Substitutions in a nanobody against ferrous iron transport protein A

The target is ferrous iron transport protein A, with this sequence: MLKEVTTHTTRIRAISQLHRGDEIEARLSVGPAYDDVVIRRGQVQETAPGIGVVWIMDHASGMRKAINTDECSVWRVA

The starting nanobody, numbered sequentially along its chain, is: QVQLVESGGGLVQAGGSLRLSCAASGSGFSIIAMGWYRQAPGKQRELVAAIDSSGTKPYADSVKGRFTISRDNAKNTVYLQMNSLKPGDTAVYYCNLRVSRGGRTRSYWGQGTQVTVSS

Modelled complex:
């Protein structure tokens, strides 16, 4: 019997909780009556806490991108 | 109260240069970092360059070698020298200020300045 595979995400509130290799989503709130929108997905490459940024390898572009954690929420994908 | 004043945007031909400025004013905070982000139509806002309190200057890969960030601490002003501009640099450029105020980290954004690079 195959178990149903479900995506589980955990909100990350501090950059220090992220590690190289973590799979993450950046989500943007669009209003209290609406679900958040995923604006980027990627694997963590490094963090830059001084500027509030996590660097990812962005799945959509295949390029290294910075996520500014001051402007979106960050979620780790299990 | 924090205010950010951006200047220096405009229209320039490919291969040209522009210099952006962003001055932070206000009291009751300590600056942690200043920087520039940009947003092109249909794209998400992305980091261009930043400078933190230690003087570390991360750049986006797409601008490395062409753009230079610098800071005048006496004026709380950050500059972005943009050389060898390409049409792909066309975007609204936003100043970002990270501060510590009352032991809490806060982030502020400028209103944005348009940079348009014609081919």
């Amino acid at each position: 019997m195959l178990k149903e595979v479900t995506t589980h995400t955990t909100r990350i509130r501090a950059i220090s909780q992220l590690h190289r290799g973590d799979e993450i989503e950046a989500r943007l709130s669009v209003g209290p009556a609406y679900d958040d929108v995923v604006i980027r997905r990627g694997q963590v490459q490094e963090t830059a806490p001084g500027i509030g940024v996590v660097w990812i390898m962005d799945h959509a572009s295949g390029m290294r991108k910075a996520i500014n954690t001051d402007e979106c929420s960050v979620w780790r994908v299990a | 109260q924090v205010q950010l004043v951006e200047s220096g945007g405009g229209l320039v031909q490919a291969g040209g240069s522009l210099r952006l400025s962003c001055a932070a004013s206000g009291s009751g905070f300590s600056i942690i970092a200043m920087g520039w982000y940009r947003q092109a139509p249909g794209k998400q806002r992305e980091l261009v360059a930043a400078i933190d309190s230690s003087g570390t200057k991360p750049y986006a890969d797409s601008v490395k070698g062409r753009f230079t960030i610098s800071r005048d601490n006496a004026k709380n002003t950050v500059y972005l020298q943009m050389n060898s501009l390409k049409p792909g640099d066309t975007a609204v450029y936003y100043c970002n200020l990270r501060v510590s105020r009352g032991g809490r980290t806060r982030s502020y954004w400028g209103q944005g300045t348009q940079v348009t690079v014609s081919s």

Every structure and effect described here is computational, so each outcome comes from a prediction and not from an assay.

The first design is mutant R98K, and its predicted binding to the target is greatly diminished. In the starting binder, R98 of CDR3 hydrogen-bonds to the backbone of target G50, rests against target I51 and forms a salt bridge with target D70. With lysine, the model finds no reliable placement for the binder. Since the positive charge is kept, the position probably depends on arginine's reach and its flat guanidinium group, which can donate several hydrogen bonds at once.

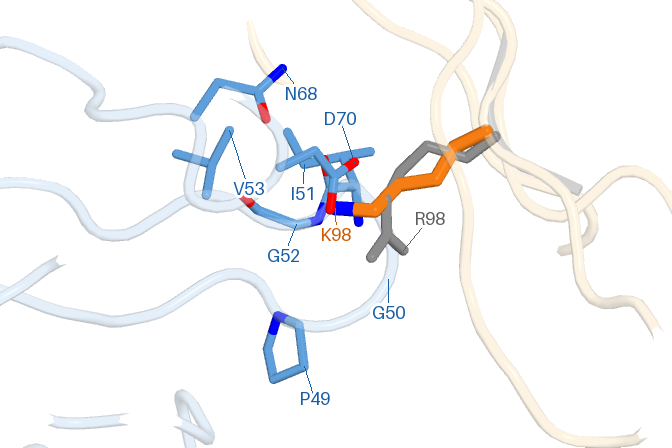
R98K is overlaid on the earlier pose near target G50, I51 and D70, with the old side chain gray, the new one orange and target residues blue. Each close-up shows one of several predicted models, with close polar atoms joined by dashes; the text counts only contacts that most of the models share.

The S53T and T105I variant is predicted to be a stronger binder than the starting design. Neither position 53 in CDR2 nor position 105 in CDR3 touches the target consistently, before or after, so the contacts do not explain the gain. Both substitutions are carried forward, and this design becomes the running best.

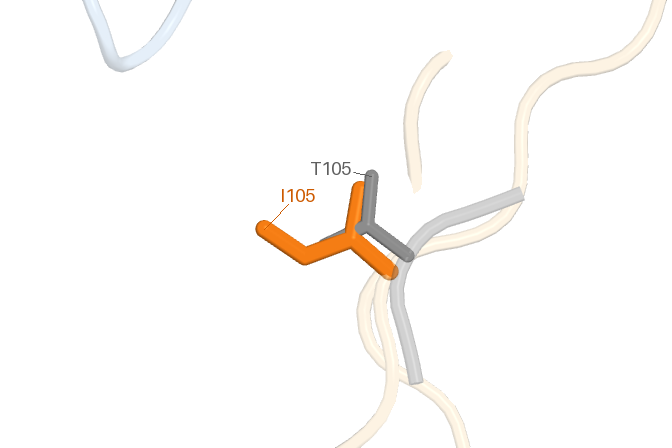
T105I is shown with no target residue close enough to draw.

Consider P58K with R98V. The pair is predicted to hurt binding badly, leaving no dependable pose. In the running best, P58 of CDR2 lies against target I51 and W55, while R98 bonds to the backbone of target P49 and G50, contacts I51 and G52, and pairs with D70. Valine cannot supply those polar bonds, and lysine brings a charge to a nonpolar patch. Either could account for the loss.

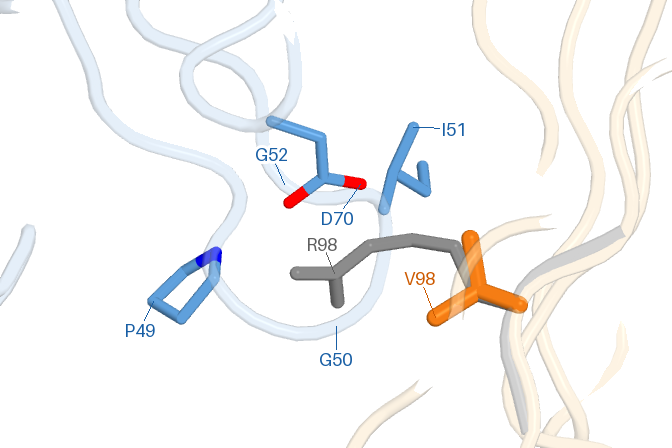
R98V is overlaid on the earlier pose near target P49, G50, I51, G52 and D70.

With A50W, D52W and R98L, the predicted affinity falls steeply and the complex cannot be modelled with confidence. Binder A50 and D52, both in CDR2, sit against target I51, where two tryptophans may be too bulky. Leucine at 98 could keep some nonpolar contact, but it offers nothing to the target's backbone oxygens or to its D70. The three effects cannot be separated.

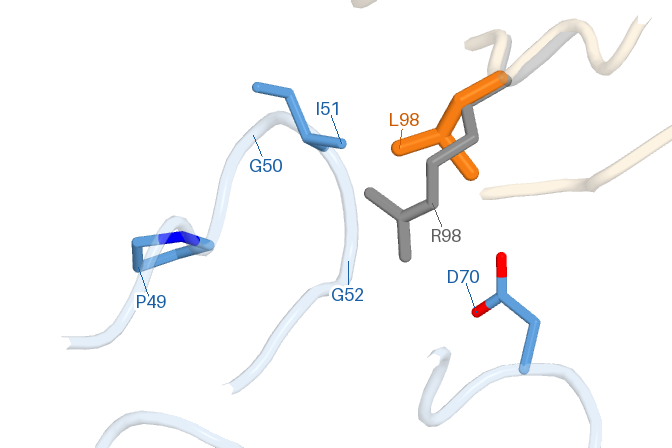
R98L is overlaid on the earlier pose beside target P49 to G52 and D70.

Bearing Y59V and R98V, the binder is expected to bind much less strongly, again without a settled pose. Y59 in CDR2 only grazes target W55 and R64, so little direct contact is at stake there. Losing the hydrogen bonds and salt bridge of R98 is the likelier cause, given that even lysine alone does not stand in for it.

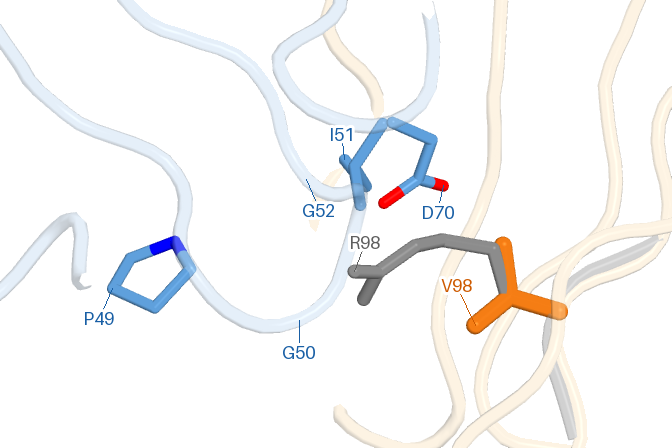
R98V is placed on the earlier pose, with target P49, G50, I51, G52 and D70 drawn.

For mutant P58I, predicted binding is enhanced. The binder's proline touches target I51 and W55, whereas isoleucine lies against target A48, I51 and V53. A branched hydrocarbon side chain that reaches farther from the backbone probably covers this nonpolar patch more fully. As the only substitution in the design, P58I earns the credit, and it joins the running best.

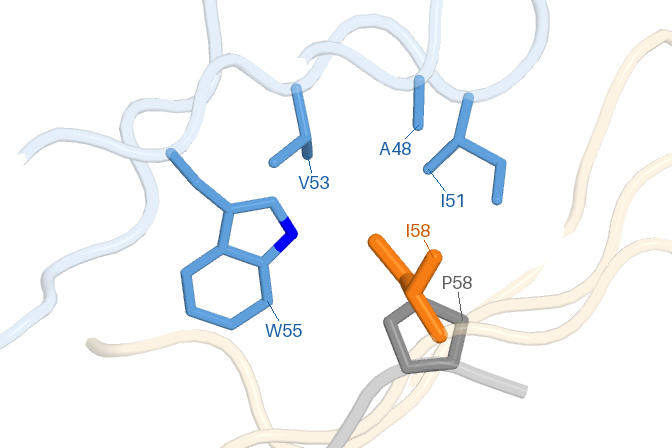
P58I is shown among target A48, I51, V53 and W55.

The variant with I51L, I58V and S107Y is computed to be a far weaker binder than the running best, and no convincing complex emerges. The binder's own I51, in CDR2, makes only a glancing contact with target I51. Valine at 58 shortens the side chain that covers target A48, I51 and V53. Tyrosine at 107 in CDR3 puts a large ring where a small serine meets target D70. Lost coverage and crowding are both plausible, but neither is isolated.

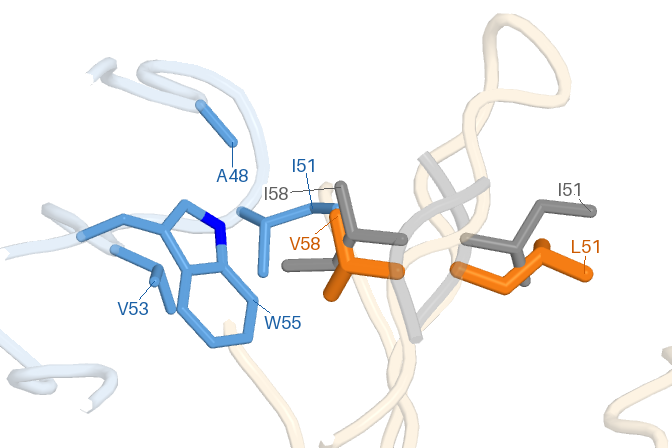
I58V and I51L are shown near target A48, I51, V53 and W55.

Take I32V, Y59F and S107Y together. They are predicted to hurt binding severely, and the binder's placement becomes uncertain. Valine trims I32 of CDR1, which leans on target G50, and phenylalanine removes a hydroxyl from the peripheral Y59. Both are conservative changes, so suspicion falls on S107Y, shared with the previous design, which may not fit beside target D70. That remains an inference.

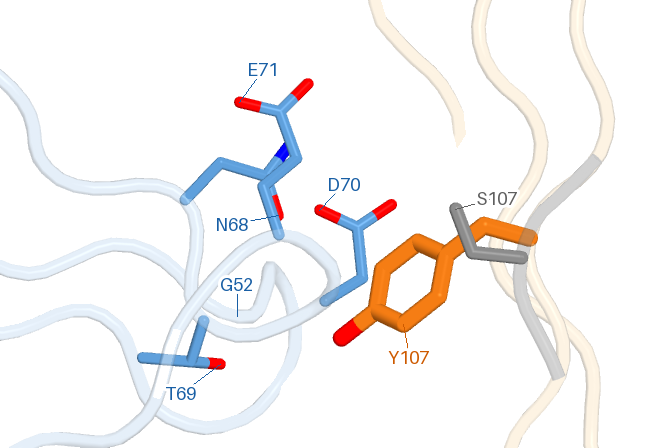
S107Y is shown near target G52, N68, T69, D70 and E71.

With Y59M, the predicted affinity stays about where it was. Methionine skims target W55 and R64 just as tyrosine does, and the neighboring binder I58 picks up a contact with W55 without a clear benefit. The aromatic ring at 59 appears dispensable. The running best is unchanged.

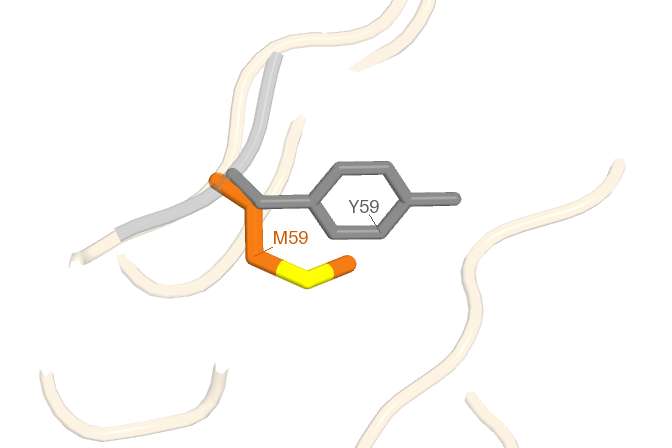
Y59M is shown without any target residue near enough to draw.

Bearing N96S and S107T, the binder is predicted to bind far less strongly. In CDR3, position 96 loses its faint contact with target N68, while T107 keeps the contact with target D70 and adds a hydrogen bond to it. Elsewhere, framework W109 loses its hydrogen bond to target E71. The new bond evidently does not compensate, though these modest shifts do not fully explain so large a drop.

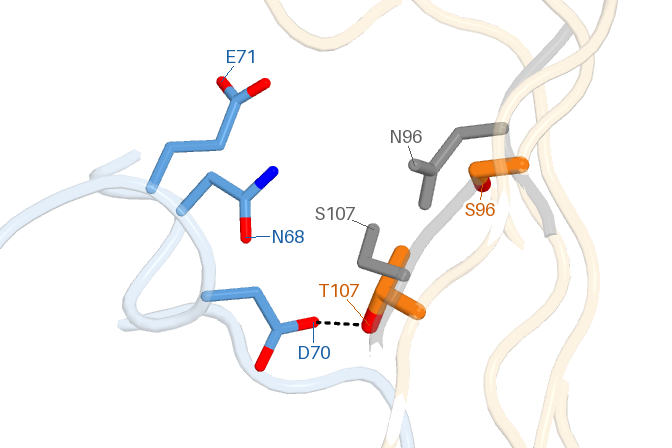
S107T and N96S are shown beside target N68, D70 and E71.

In mutant I32D, predicted binding is diminished. Isoleucine rests on target G50, and aspartate hardly reaches it. Binder D52 gains a contact with target I51, but S107 loses its contact with target D70. Glycine exposes backbone and offers no charged partner, so a nonpolar side chain probably suits this spot better than a carboxylate that prefers water.

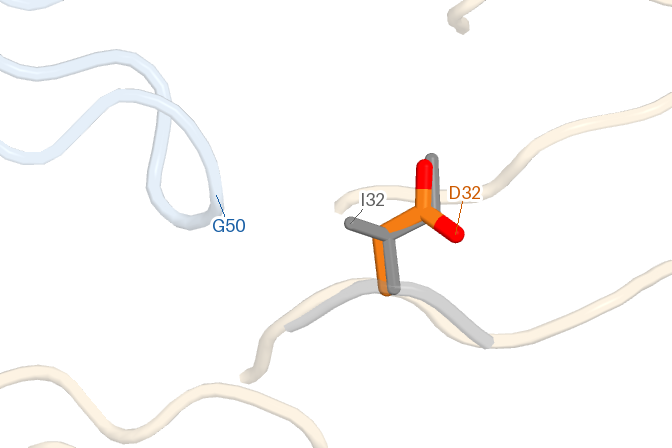
I32D is shown next to target G50.

The A50I, I51L and T56F variant is predicted to be a much weaker binder than the running best, with no trustworthy pose. All three CDR2 positions border target I51: A50 sits directly against it, while binder I51 and T56 just brush it. Enlarging both 50 and 56 may leave too little room for that target side chain, although no single substitution can be blamed.

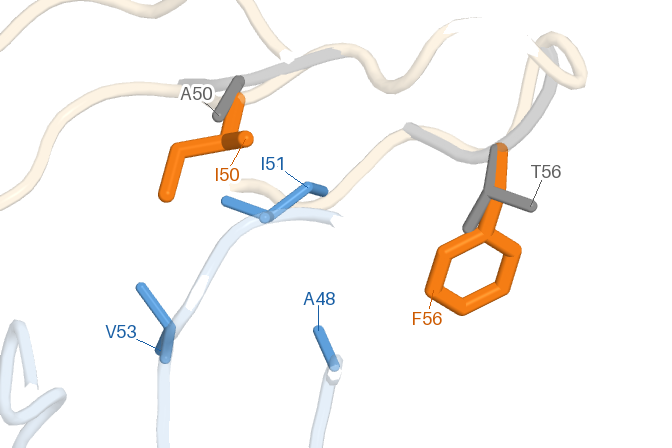
T56F and A50I are overlaid on the earlier pose near target A48, I51 and V53.

Now consider I51L, Y59S and S107N. Together they are predicted to help binding. N107 keeps serine's contact with target D70 and hydrogen-bonds to both target N68 and D70, plausibly because its amide reaches farther and can both donate and accept. Binder L51 still only brushes target I51, and S59 only brushes W55. Binder D52 gains contacts with target G50 and I51, and I58 with W55, while R98 loses some close contact with D70 but keeps the salt bridge.

The new hydrogen bonds are an attractive explanation, but the gain belongs to the set, and all three substitutions enter the running best. The result also shows that I51L can be tolerated, making it a less likely cause of the earlier losses.

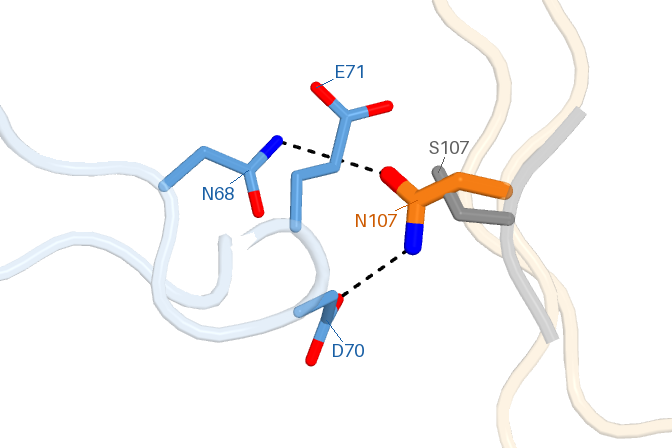
S107N is shown with target N68, D70 and E71.

With D52M and N107D, the predicted affinity falls sharply and the pose is no longer well defined. Methionine puts a longer side chain where binder D52 fits against target G50 and I51. Aspartate at 107 keeps asparagine's shape but loses its hydrogen-bond donor and brings a negative charge next to target D70 and E71. Repulsion is a reasonable guess, though D52M may contribute too.

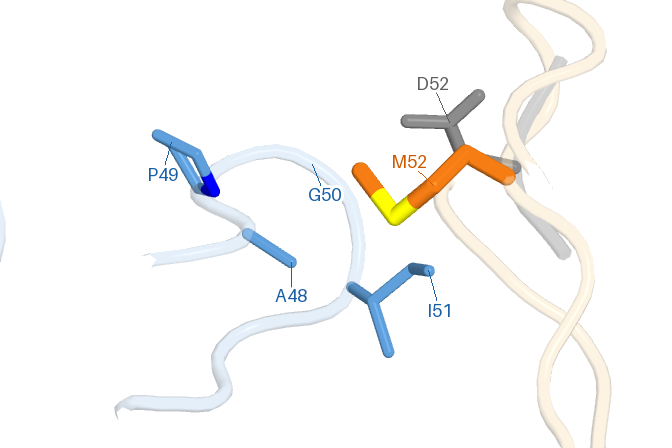
D52M is overlaid on the earlier pose beside target A48, P49, G50 and I51.

Bearing L51W, D52Q and S59I, the binder is expected to bind much less strongly, and it cannot be placed reliably. Binder L51 and S59 have only marginal contacts, with target I51 and W55 respectively, while D52 lies against target G50 and I51. Tryptophan could distort CDR2, and glutamine lengthens a side chain already touching the target. Their separate effects are unknown.

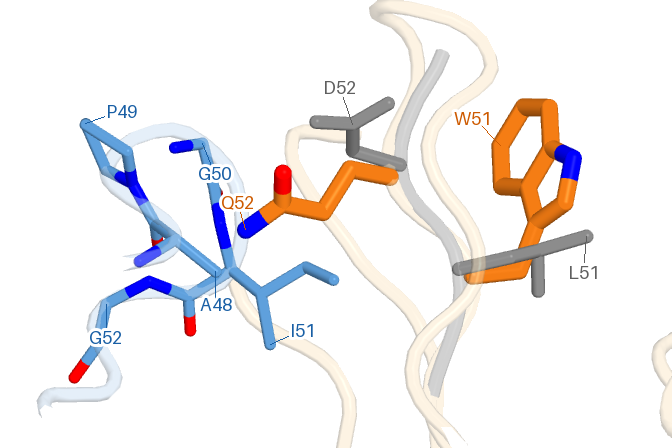
D52Q and L51W are overlaid on the earlier pose along target A48 to G52.

For the double mutant A33I and S59Y, predicted binding is greatly diminished. The binder takes a different pose: A33 of CDR1 sits against target I51, but I33 meets target L28, V30, V37 and I39, and position 59 moves from the edge of target W55 to the edge of Y34. Tyrosine occupies 59 in earlier designs with the original pose, so the likelier cause is that isoleucine is too large to sit beside target I51.

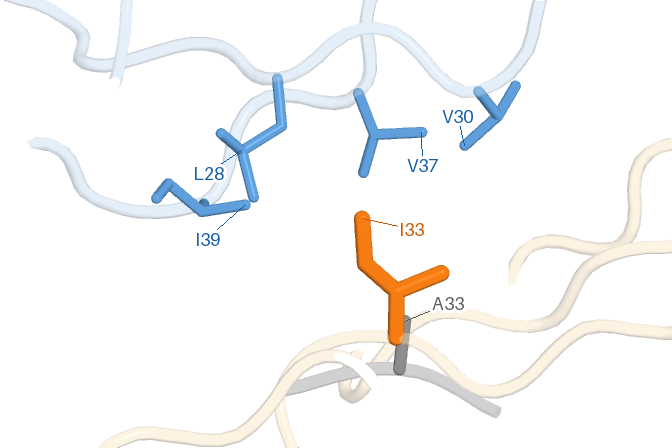
A33I is shown near target L28, V30, V37 and I39, with the old binder laid onto the new pose.

The N96Y variant is predicted to be a weaker binder than the running best. Asparagine only grazes target N68, whereas tyrosine reaches target D70 and hydrogen-bonds to it, and binder R98 regains close contact with D70. However, binder N107 loses its hydrogen bonds to both N68 and D70. The ring seems to compete with its neighbor, displacing bonds worth more than the one it adds.

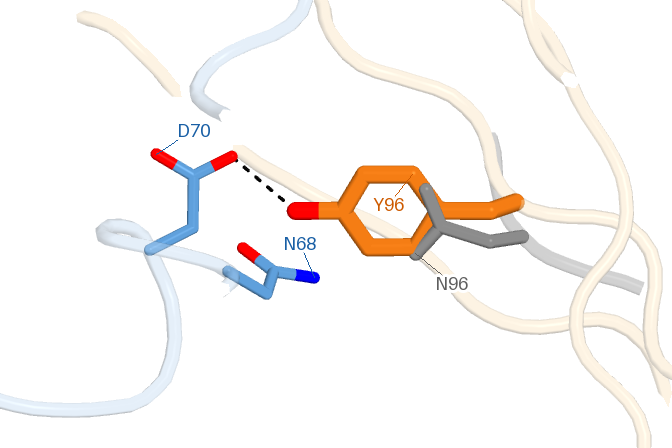
N96Y is shown beside target N68 and D70.

Take A50D with S59I. The combination is predicted to hurt binding greatly and yields no credible pose. Binder A50 presents a methyl group to target I51, and aspartate would press a charge against that hydrocarbon, which is the more obvious mismatch. S59 hardly meets target W55, but isoleucine there is also present in an earlier large loss and cannot be cleared.

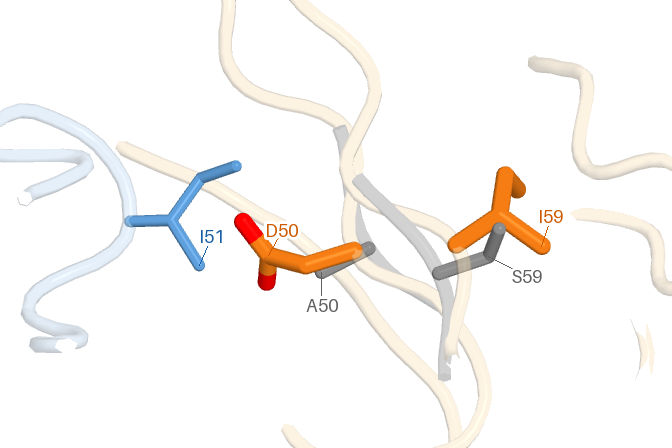
A50D and S59I are overlaid on the earlier pose, with target I51 drawn.

With I58F, the predicted affinity falls a long way, and the model no longer settles on a complex. Binder I58 fits against target A48, I51, V53 and W55. Phenylalanine is also nonpolar, but its wide, rigid ring probably overfills the space. Since isoleucine improves on proline here, shape seems to matter as well as hydrophobicity.

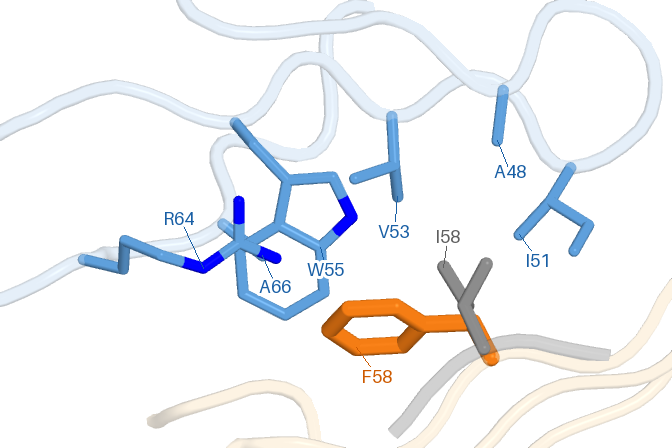
I58F is overlaid on the earlier pose among target A48, I51, V53, W55, R64 and A66.

The best design overall carries I51L, S53T, P58I, Y59S, T105I and S107N. It is predicted to bind far better than the start, although its modelled interface is only moderately confident.

Its sequence is: QVQLVESGGGLVQAGGSLRLSCAASGSGFSIIAMGWYRQAPGKQRELVAALDTSGTKISADSVKGRFTISRDNAKNTVYLQMNSLKPGDTAVYYCNLRVSRGGRIRNYWGQGTQVTVSS

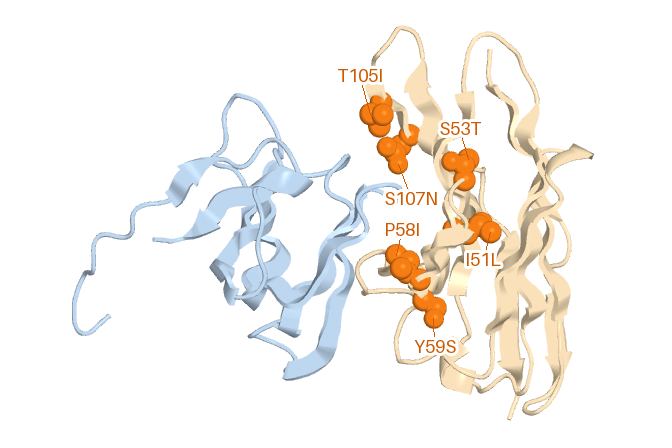
The final complex is shown with the target pale blue, the binder pale orange and the side chains that differ from the start as orange spheres.

The predictions favor a binder that fits closely around the target's P49 to G52 loop, especially I51. They favor arginine at binder 98, bonding to that loop's backbone and to target D70, and isoleucine at 58, covering target A48, I51, V53 and W55. A nonpolar residue at 32 suits target G50. The best design keeps small alanines at 33 and 50 and aspartate at 52, and places a neutral amide at 107 between target N68 and D70, though these preferences rest on combined substitutions. Position 59 accepts tyrosine, methionine or serine.

The framework supplies further contacts that no design tests: binder Y37 with target N68, Q44 with I39 and R40, L47 with W55 and A66, D61 with R64, and W109 with E71. Binder K64 also sits close to the like-charged target R64.

The predictions argue against replacing binder R98, even with lysine, and against phenylalanine at 58, aspartate at 32 or tyrosine at 96. Less directly, they disfavor added bulk or charge against target I51, and a large ring or a negative charge at binder 107.